The target is a SnoaL-like domain-containing protein from Bacillota, possibly a single domain of it.

Target sequence: MNATHKQIVEAYFTGWISQNKQQILDTLREDVYIEECYGPCYSGKKQITTWLDNWFKRGEVLSWNITEEWFDQKKDTYMCKWQFECLYKEEKGRFDGMSIIIFANNQIKTIEEFQTTAKHEYPY

Starting binder sequence: SAIEEFREFMRQILERAKNAKTEEDKQKANELVAQMFSFGFRQFMQNPNNKELFREFAKLVEELLEEVRKYFPDDKMVRVLESFLRFLRSIVAD

The predicted pose of the binder on its target:
Amino acid sequence: MNATHKQIVEAYFTGWISQNKQQILDTLREDVYIEECYGPCYSGKKQITTWLDNWFKRGEVLSWNITEEWFDQKKDTYMCKWQFECLYKEEKGRFDGMSIIIFANNQIKTIEEFQTTAKHEYPY
Amino acid sequence: SAIEEFREFMRQILERAKNAKTEEDKQKANELVAQMFSFGFRQFMQNPNNKELFREFAKLVEELLEEVRKYFPDDKMVRVLESFLRFLRSIVAD
Repeated sequence: MNATHKQIVEAYFTGWISQNKQQILDTLREDVYIEECYGPCYSGKKQITTWLDNWFKRGEVLSWNITEEWFDQKKDTYMCKWQFECLYKEEKGRFDGMSIIIFANNQIKTIEEFQTTAKHEYPY
Repeated sequence: SAIEEFREFMRQILERAKNAKTEEDKQKANELVAQMFSFGFRQFMQNPNNKELFREFAKLVEELLEEVRKYFPDDKMVRVLESFLRFLRSIVAD
């Protein structure tokens, strides 16, 4: 199950890399809800469009690579760990994270993002 | 046909890449790459099981990427094309 979900998430990430607002919006339901790992929330494509317009004025996503994935068929939920790199307000951002992505009718209904540091070390 | 439209995108992208002299010229080429990716994604949403089509798209993107690297080795166009190729390969992988 479901190769289609993976492809939709890949299209969402690649839309960010290519600065393609329409491709990003095409992956989303009209009633989408997105919660950024930094705290901001966006409901509906109108707020998402405003977010994209403002974000792309200030930044560029350099890479967004899925490193692990899981799918919960009962909840129609795709989960993935990723590595993220961007330029934002002329500063390079790099961190690891994960997304919990709930689907409805083969479109993204909810995204919740979580981040962690890009560098992991044994203290001992 | 979908192949003919895809080849037309590639022709225009390569022509603009070869003739690009300014950052504005590069941006126009990048816009076409994004449009080509969006076209490919819409084809996938219409018929996700047409693996032969997406194998052909992947082959064409590989060829385009090879040519684009000659003109824009460090541009975001290369990163977008690599991401598009990963997308296409994920469709045809079993």

Every structure here is modeled and every statement about binding is a prediction drawn from those models, not a measurement.

## Trial 1: Ser83 and Phe87

With the starting binder as the baseline, what follows from changing its serine 83 to glycine and phenylalanine 87 to serine?

Result: Predicted affinity decreases. In the baseline, these helix 4 residues rest against the target's Thr14 and Gln7, respectively; the variant cannot be placed reliably on the target. Both replacements remove packing surface, and glycine tends to loosen helices, but their effects cannot be separated.

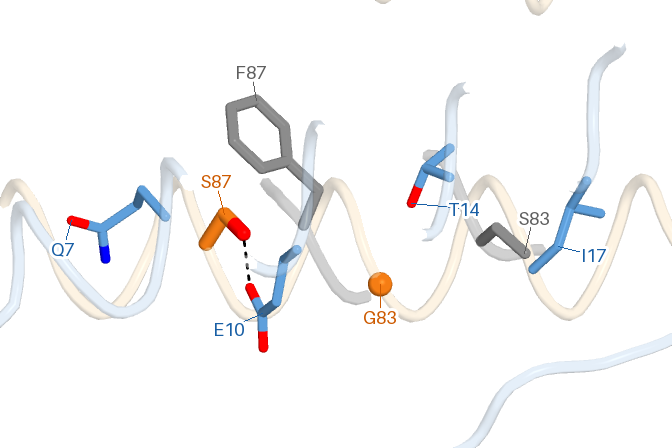
Serine 83 to glycine and phenylalanine 87 to serine near target Gln7, Glu10, Thr14 and Ile17, with old side chains gray, new ones orange and target residues blue. Here and below, any dashes link polar atoms that lie close in one sampled model; only those that persist from model to model count as bonds in the text.

## Trial 2: Phe37

How does the binder fare with phenylalanine 37 to tyrosine, in helix 2?

Result: The replacement is computed to be favorable and enters the baseline. The ring still lies against target Thr14 and Gln23 and now also reaches Ala11. Nearby, binder Ser38 gains a hydrogen bond to target Gln23, and binder Phe41 and Met45 meet target Ile8, although binder Lys76 loses its bond to target Gln19. A hydroxyl-bearing ring plausibly suits this partly polar patch and seats helix 2 more closely.

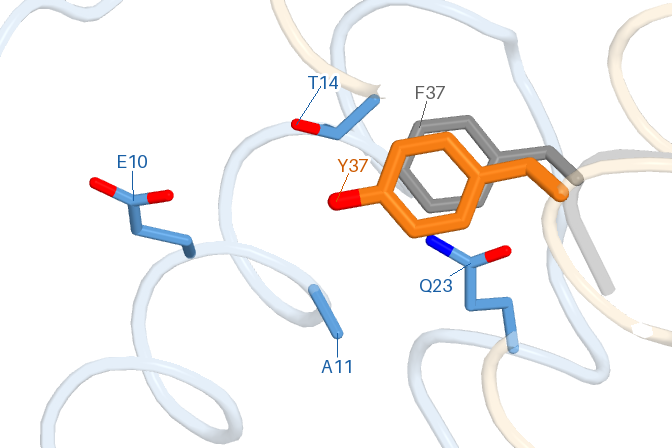
Phenylalanine 37 to tyrosine, with target Glu10, Ala11, Thr14 and Gln23.

## Trial 3: Phe87

What does phenylalanine 87 to tyrosine do in the binder's helix 4?

Result: The calculation disfavors it. Either ring packs against target Gln7, and the hydroxyl finds no hydrogen-bond partner on the target. Binder Tyr37 also loses touch with target Ala11, suggesting a small shift in fit. Phe87 stays.

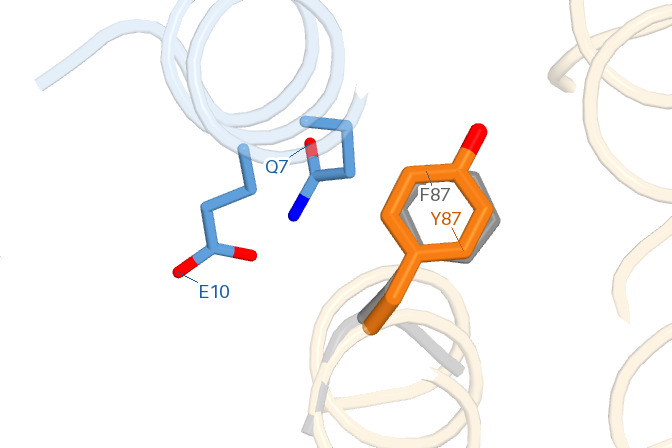
Phenylalanine 87 to tyrosine beside target Gln7 and Glu10.

## Trial 4: Tyr37 and Phe41

What happens when the binder's tyrosine 37 and phenylalanine 41 both go to leucine?

Result: Predicted affinity falls sharply. In the baseline, Tyr37 covers target Ala11, Thr14 and Gln23, while Phe41 covers Ile8, Ala11 and Thr27. The leucine variant yields no dependable complex. Leucine is hydrophobic but probably too small to replace broad rings over the tiny Ala11, though neither replacement can be blamed individually.

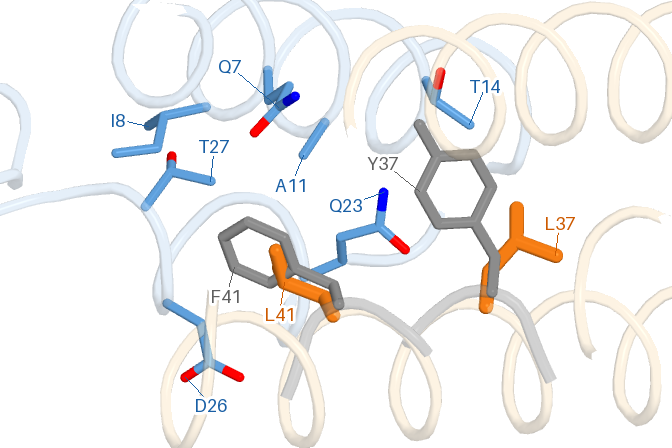
Tyrosine 37 and phenylalanine 41 to leucine, with target residues including Ile8, Ala11, Thr14, Gln23 and Thr27.

## Trial 5: Ser90

What is the effect of serine 90 to methionine, late in the binder's helix 4?

Result: It is predicted to be very damaging. Ser90 hydrogen-bonds to target Gln7 through both side chain and backbone, whereas the methionine variant has no trustworthy binding mode. The likely costs are the lost hydroxyl and extra bulk where the chains come close.

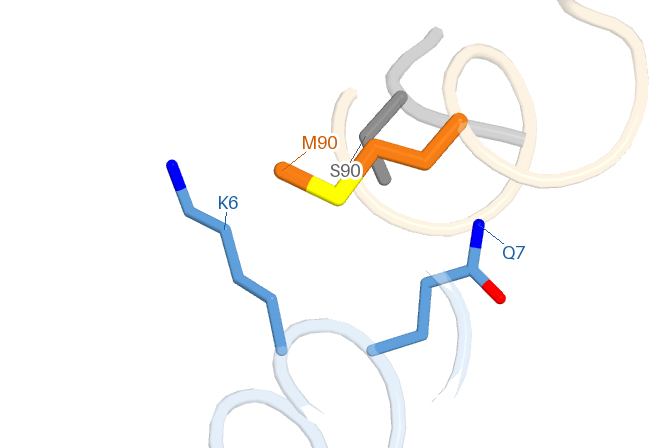
Serine 90 to methionine near target Lys6 and Gln7.

## Trial 6: Ser90

How does serine 90 to tyrosine compare with the baseline?

Result: Predicted affinity is much lower, and the binder's placement becomes uncertain. Tyrosine retains a hydroxyl but carries it at the far end of a rigid ring, presumably too far out to reproduce serine's short link to target Gln7. Ser90 is retained.

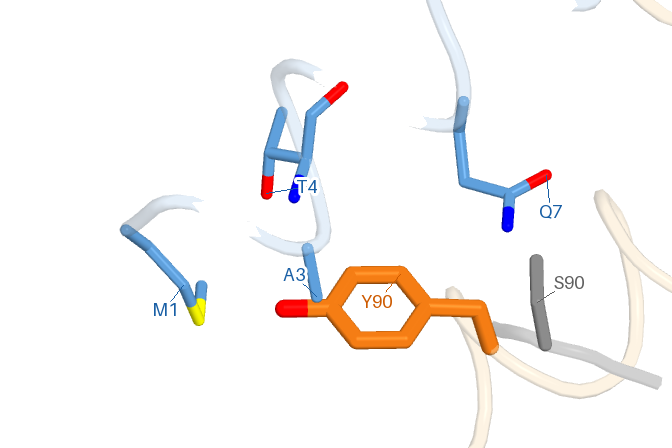
Serine 90 to tyrosine, with target Met1, Ala3, Thr4 and Gln7.

## Trial 7: Lys76

What comes of lysine 76 to tryptophan in the binder's helix 4?

Result: The calculation strongly disfavors it. In the current baseline, Lys76 forms a salt bridge with target Glu60; with tryptophan, no convincing complex emerges. A bulky neutral ring seems a poor substitute for a flexible positive side chain at this polar site.

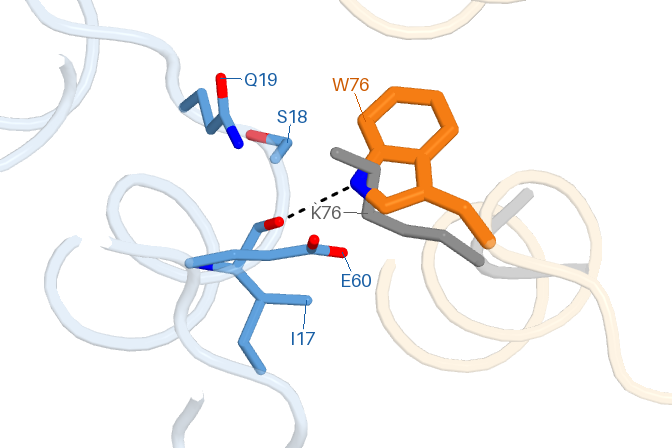
Lysine 76 to tryptophan among target Ile17, Ser18, Gln19 and Glu60.

## Trial 8: Phe44 and Lys76

How does the binder respond to phenylalanine 44 to tyrosine together with lysine 76 to glutamate?

Result: The pair is computed to be highly unfavorable. Baseline Phe44, in helix 2, packs against target Thr4 and Gln7, and Lys76 pairs with target Glu60. The variant's position is too uncertain to assign contacts. Repulsion from Glu60 is a reasonable suspect, but this trial cannot apportion the loss.

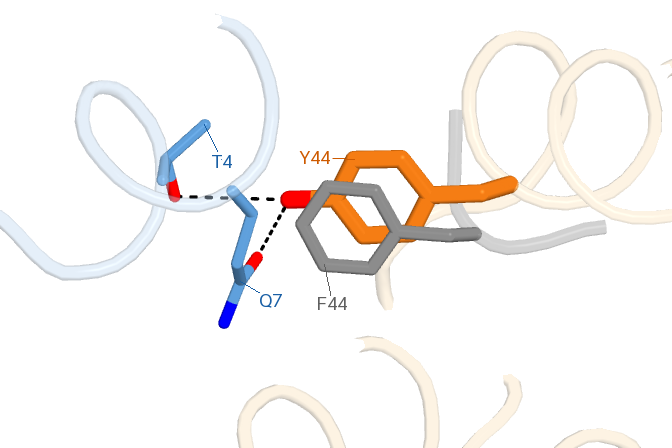
Phenylalanine 44 to tyrosine beside target Thr4 and Gln7.

## Trial 9: Ser83

What does the calculation make of the binder's serine 83 to valine?

Result: Predicted affinity is lower. Ser83 both touches and hydrogen-bonds to target Thr14, and valine keeps only the packing. Binder Arg86 gains a salt bridge to target Glu10, while binder Tyr37 slips off target Ala11. Valine appears to give up a polar bond without reaching new surface, and its branched shape is less suited to a helix.

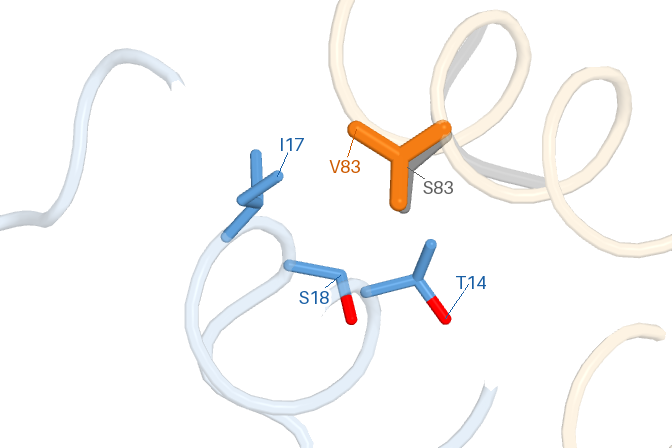
Serine 83 to valine near target Thr14, Ile17 and Ser18, with the old binder superimposed on the new pose.

## Trial 10: Phe41

What follows from phenylalanine 41 to tyrosine in the binder's helix 2?

Result: Predicted affinity increases greatly, and this variant, carrying Tyr37 and Tyr41, becomes the baseline. Phenylalanine contacts target Ile8, Ala11 and Thr27; tyrosine keeps Ala11 and trades the others for Gln23. A polar tip may suit the surroundings of Gln23, but no new hydrogen bond appears, and the contacts do not explain so large a gain.

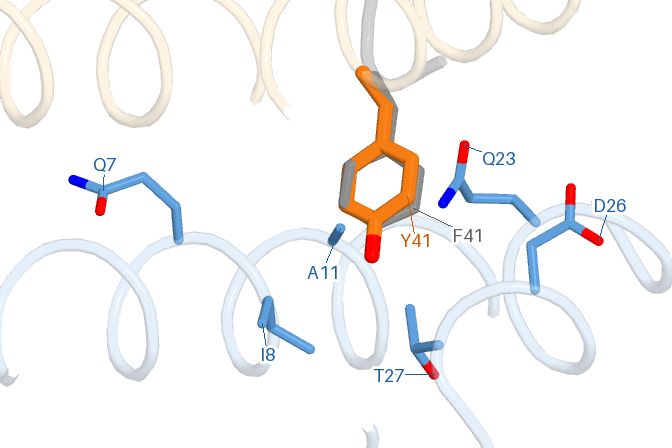
Phenylalanine 41 to tyrosine, with target Gln7, Ile8, Ala11, Gln23, Asp26 and Thr27.

## Trial 11: Lys76

What does lysine 76 to glutamate do by itself?

Result: It is predicted to be severely damaging. In this baseline, binder Lys76 hydrogen-bonds to target Gln19, and the glutamate variant has no reliable pose. Glutamate cannot donate that bond and would bring negative charge near target Glu60. Together with the tryptophan result, this points to a need for a flexible, positive hydrogen-bond donor.

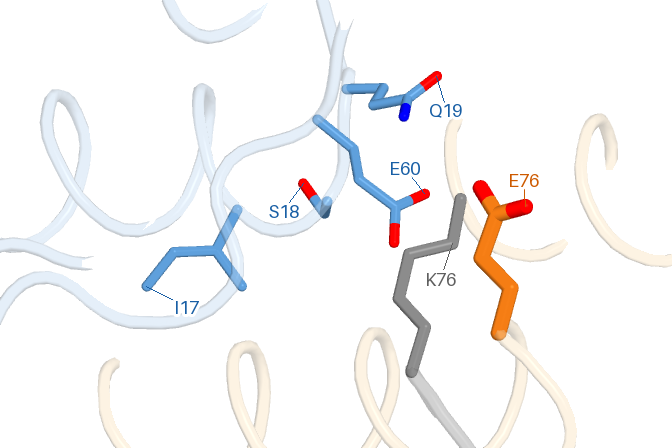
Lysine 76 to glutamate among target Ile17, Ser18, Gln19 and Glu60.

## Trial 12: Lys76 and Phe87

What happens when lysine 76 to glutamate is combined with phenylalanine 87 to leucine?

Result: Predicted affinity is far below the baseline's. Binder Lys76 bonds to target Gln19 and Phe87 leans on target Gln7 beforehand, but the variant cannot be positioned with confidence. Since glutamate alone produces a large predicted loss, little can be concluded about leucine beyond its failure to compensate.

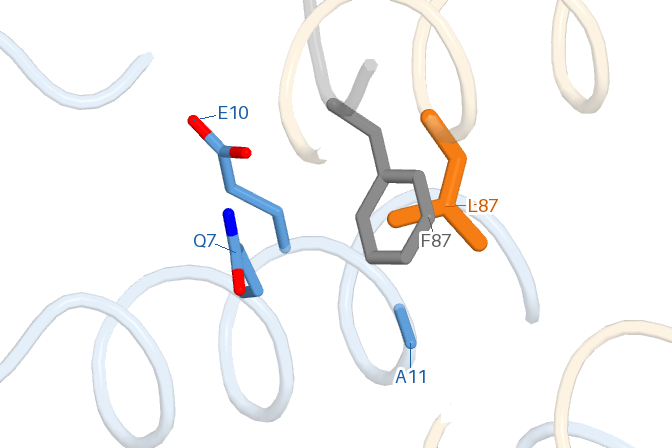
Phenylalanine 87 to leucine near target Gln7, Glu10 and Ala11.

## Trial 13: Ser38

How does serine 38 to alanine, in the binder's helix 2, fare?

Result: It is computed to be strongly unfavorable. Serine hydrogen-bonds to target Asn20 and Gln23, while alanine offers only a backbone bond to Gln23. Binder Tyr41 moves from target Gln23 to Asp26, and binder Met45 and Ser90 lose contact with target Ile8 and Lys6, respectively. The hydroxyl appears to help position helix 2 in this baseline.

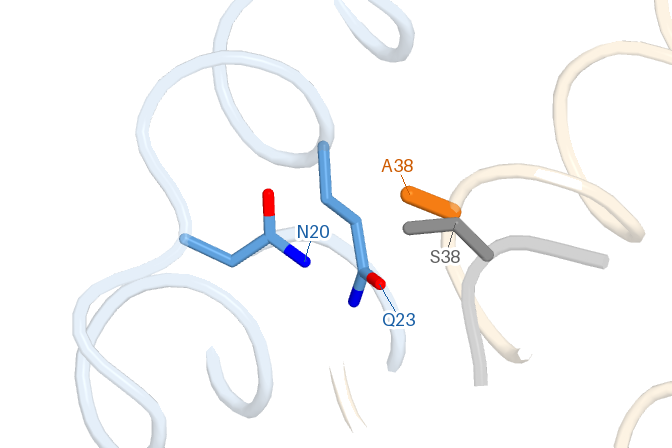
Serine 38 to alanine beside target Asn20 and Gln23.

## Trial 14: Val80

What is the effect of valine 80 to isoleucine in the binder's helix 4?

Result: Predicted affinity decreases steeply. Valine fits against target Ile17 and Ser18, but the larger isoleucine touches only Ser18. Binder Tyr41, Met45 and Ser90 shift as in trial 13, and a new salt bridge between binder Lys76 and target Glu60 does not make up the difference. The site may be too snug for an extra carbon.

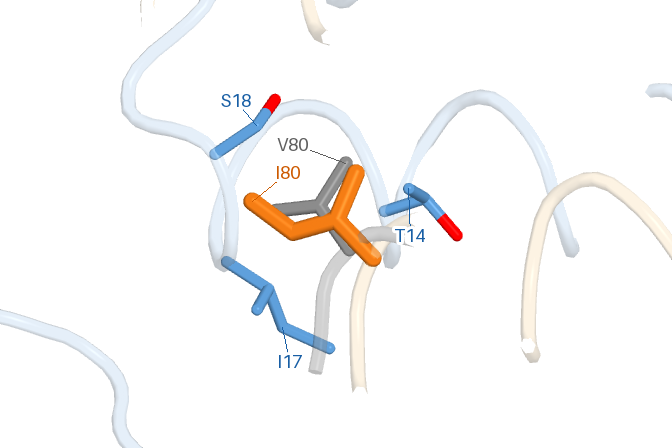
Valine 80 to isoleucine, with target Thr14, Ile17 and Ser18.

## Trial 15: Ser90

What comes of the binder's serine 90 to asparagine?

Result: The calculation disfavors it heavily. Ser90 now packs against target Lys6 and hydrogen-bonds to Gln7. Asparagine lies against Gln7 but bonds to it only through the backbone. Binder Ser38 and Tyr41 lose their contacts with target Gln23, and binder Phe44 leaves Gln7, though the Tyr41 contact with target Asp26 and the Lys76 bridge to target Glu60 appear. Every replacement tried here is larger than serine, suggesting that size matters alongside polarity.

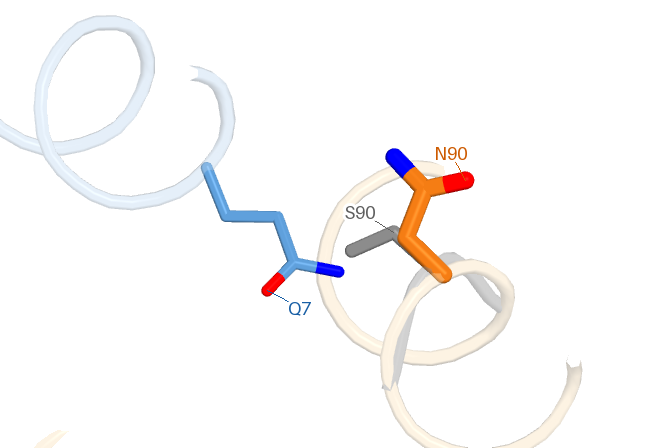
Serine 90 to asparagine at target Gln7, with the old binder superimposed on the new pose.

## Trial 16: Phe87

How does the binder do with phenylalanine 87 to arginine?

Result: Predicted affinity is much lower. Phenylalanine packs against target Gln7, whereas arginine only grazes Gln7 and Glu10 and forms no salt bridge. Binder Ser90 also loses target Lys6. A nonpolar ring apparently serves this spot better than a flexible charge, even with an acidic residue nearby.

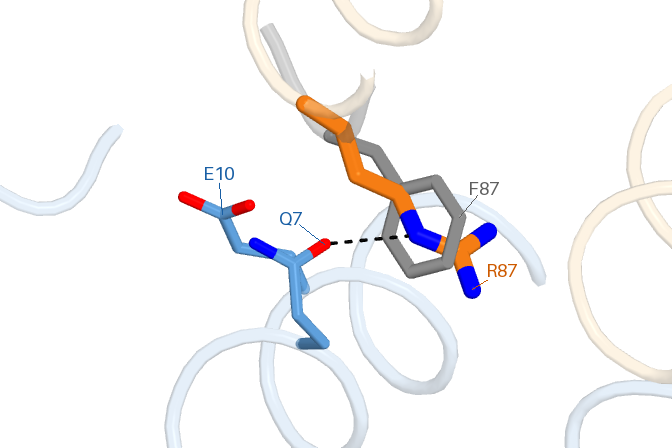
Phenylalanine 87 to arginine beside target Gln7 and Glu10.

## Trial 17: Ser38 and Ser83

What follows from the binder's serine 38 to alanine combined with serine 83 to tyrosine?

Result: The pair is predicted to be advantageous and becomes the baseline. Ser83 only brushes target Thr14, but Tyr83 packs against target Ile17 and Asn65 and hydrogen-bonds to Asn65 and the backbone of Trp64. Binder Arg86 also bonds to Asn65, and binder Met45 reaches target Thr4.

Ala38 again exchanges serine's bonds to target Asn20 and Gln23 for a backbone bond to Gln23. Binder Ala34, Tyr41 and Ser90 lose packing against target Asn20, Gln23 and Lys6, respectively. Because alanine alone is strongly disfavored on the same baseline, the gain can be credited to Tyr83, which seems to reach a target strand that shorter side chains cannot.

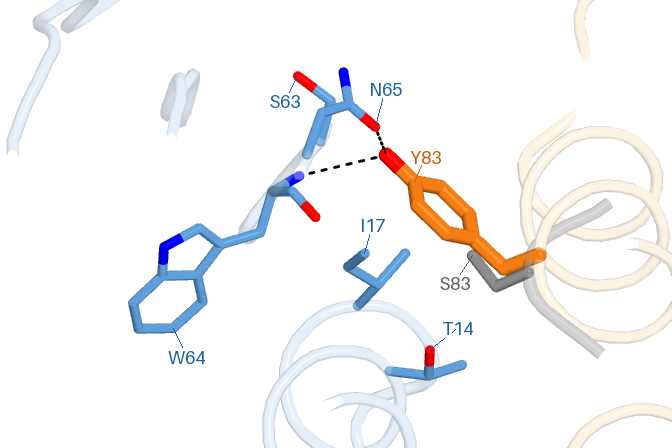
Serine 83 to tyrosine, with target Thr14, Ile17, Ser63, Trp64 and Asn65.

## What the target favors

The best design overall carries Tyr37, Ala38, Tyr41 and Tyr83. Its modeled interface is confident, and its predicted affinity is far higher than the starting binder's.

Final binder sequence: SAIEEFREFMRQILERAKNAKTEEDKQKANELVAQMYAFGYRQFMQNPNNKELFREFAKLVEELLEEVRKYFPDDKMVRVLEYFLRFLRSIVAD

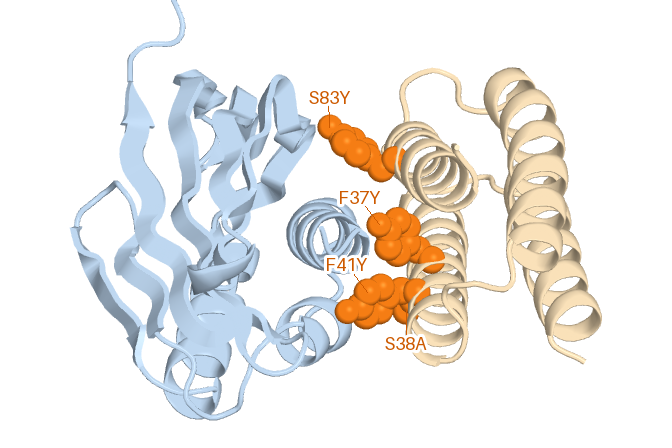
The final complex, with the target pale blue, the binder pale orange and side chains that differ from the start as orange spheres.

On the binder's helix 2, the predictions favor tyrosines at 37 and 41, covering target Ile8, Ala11, Thr14, Gln23 and Thr27. Binder Phe44 and Met45 extend this packing to target Thr4 and Gln7. At 38, serine is favored over alanine when compared directly; serine alongside Tyr83 remains untested.

On helix 4, they favor a positive donor at 76 near target Gln19 and Glu60, compact valine at 80 against Ile17 and Ser18, and tyrosine at 83 reaching Trp64 and Asn65. Around target Gln7, they favor phenylalanine at 87 and a small hydroxyl-bearing side chain at 90. Binder Arg79, which bonds to target Glu60 and the Leu62 backbone, Arg86 and Ile91 also contribute contacts but are never varied.

The predictions argue against paired leucines at 37 and 41, acidic or bulky aromatic residues at 76, added bulk at 80 or 90, valine at 83, and polar or charged replacements at 87.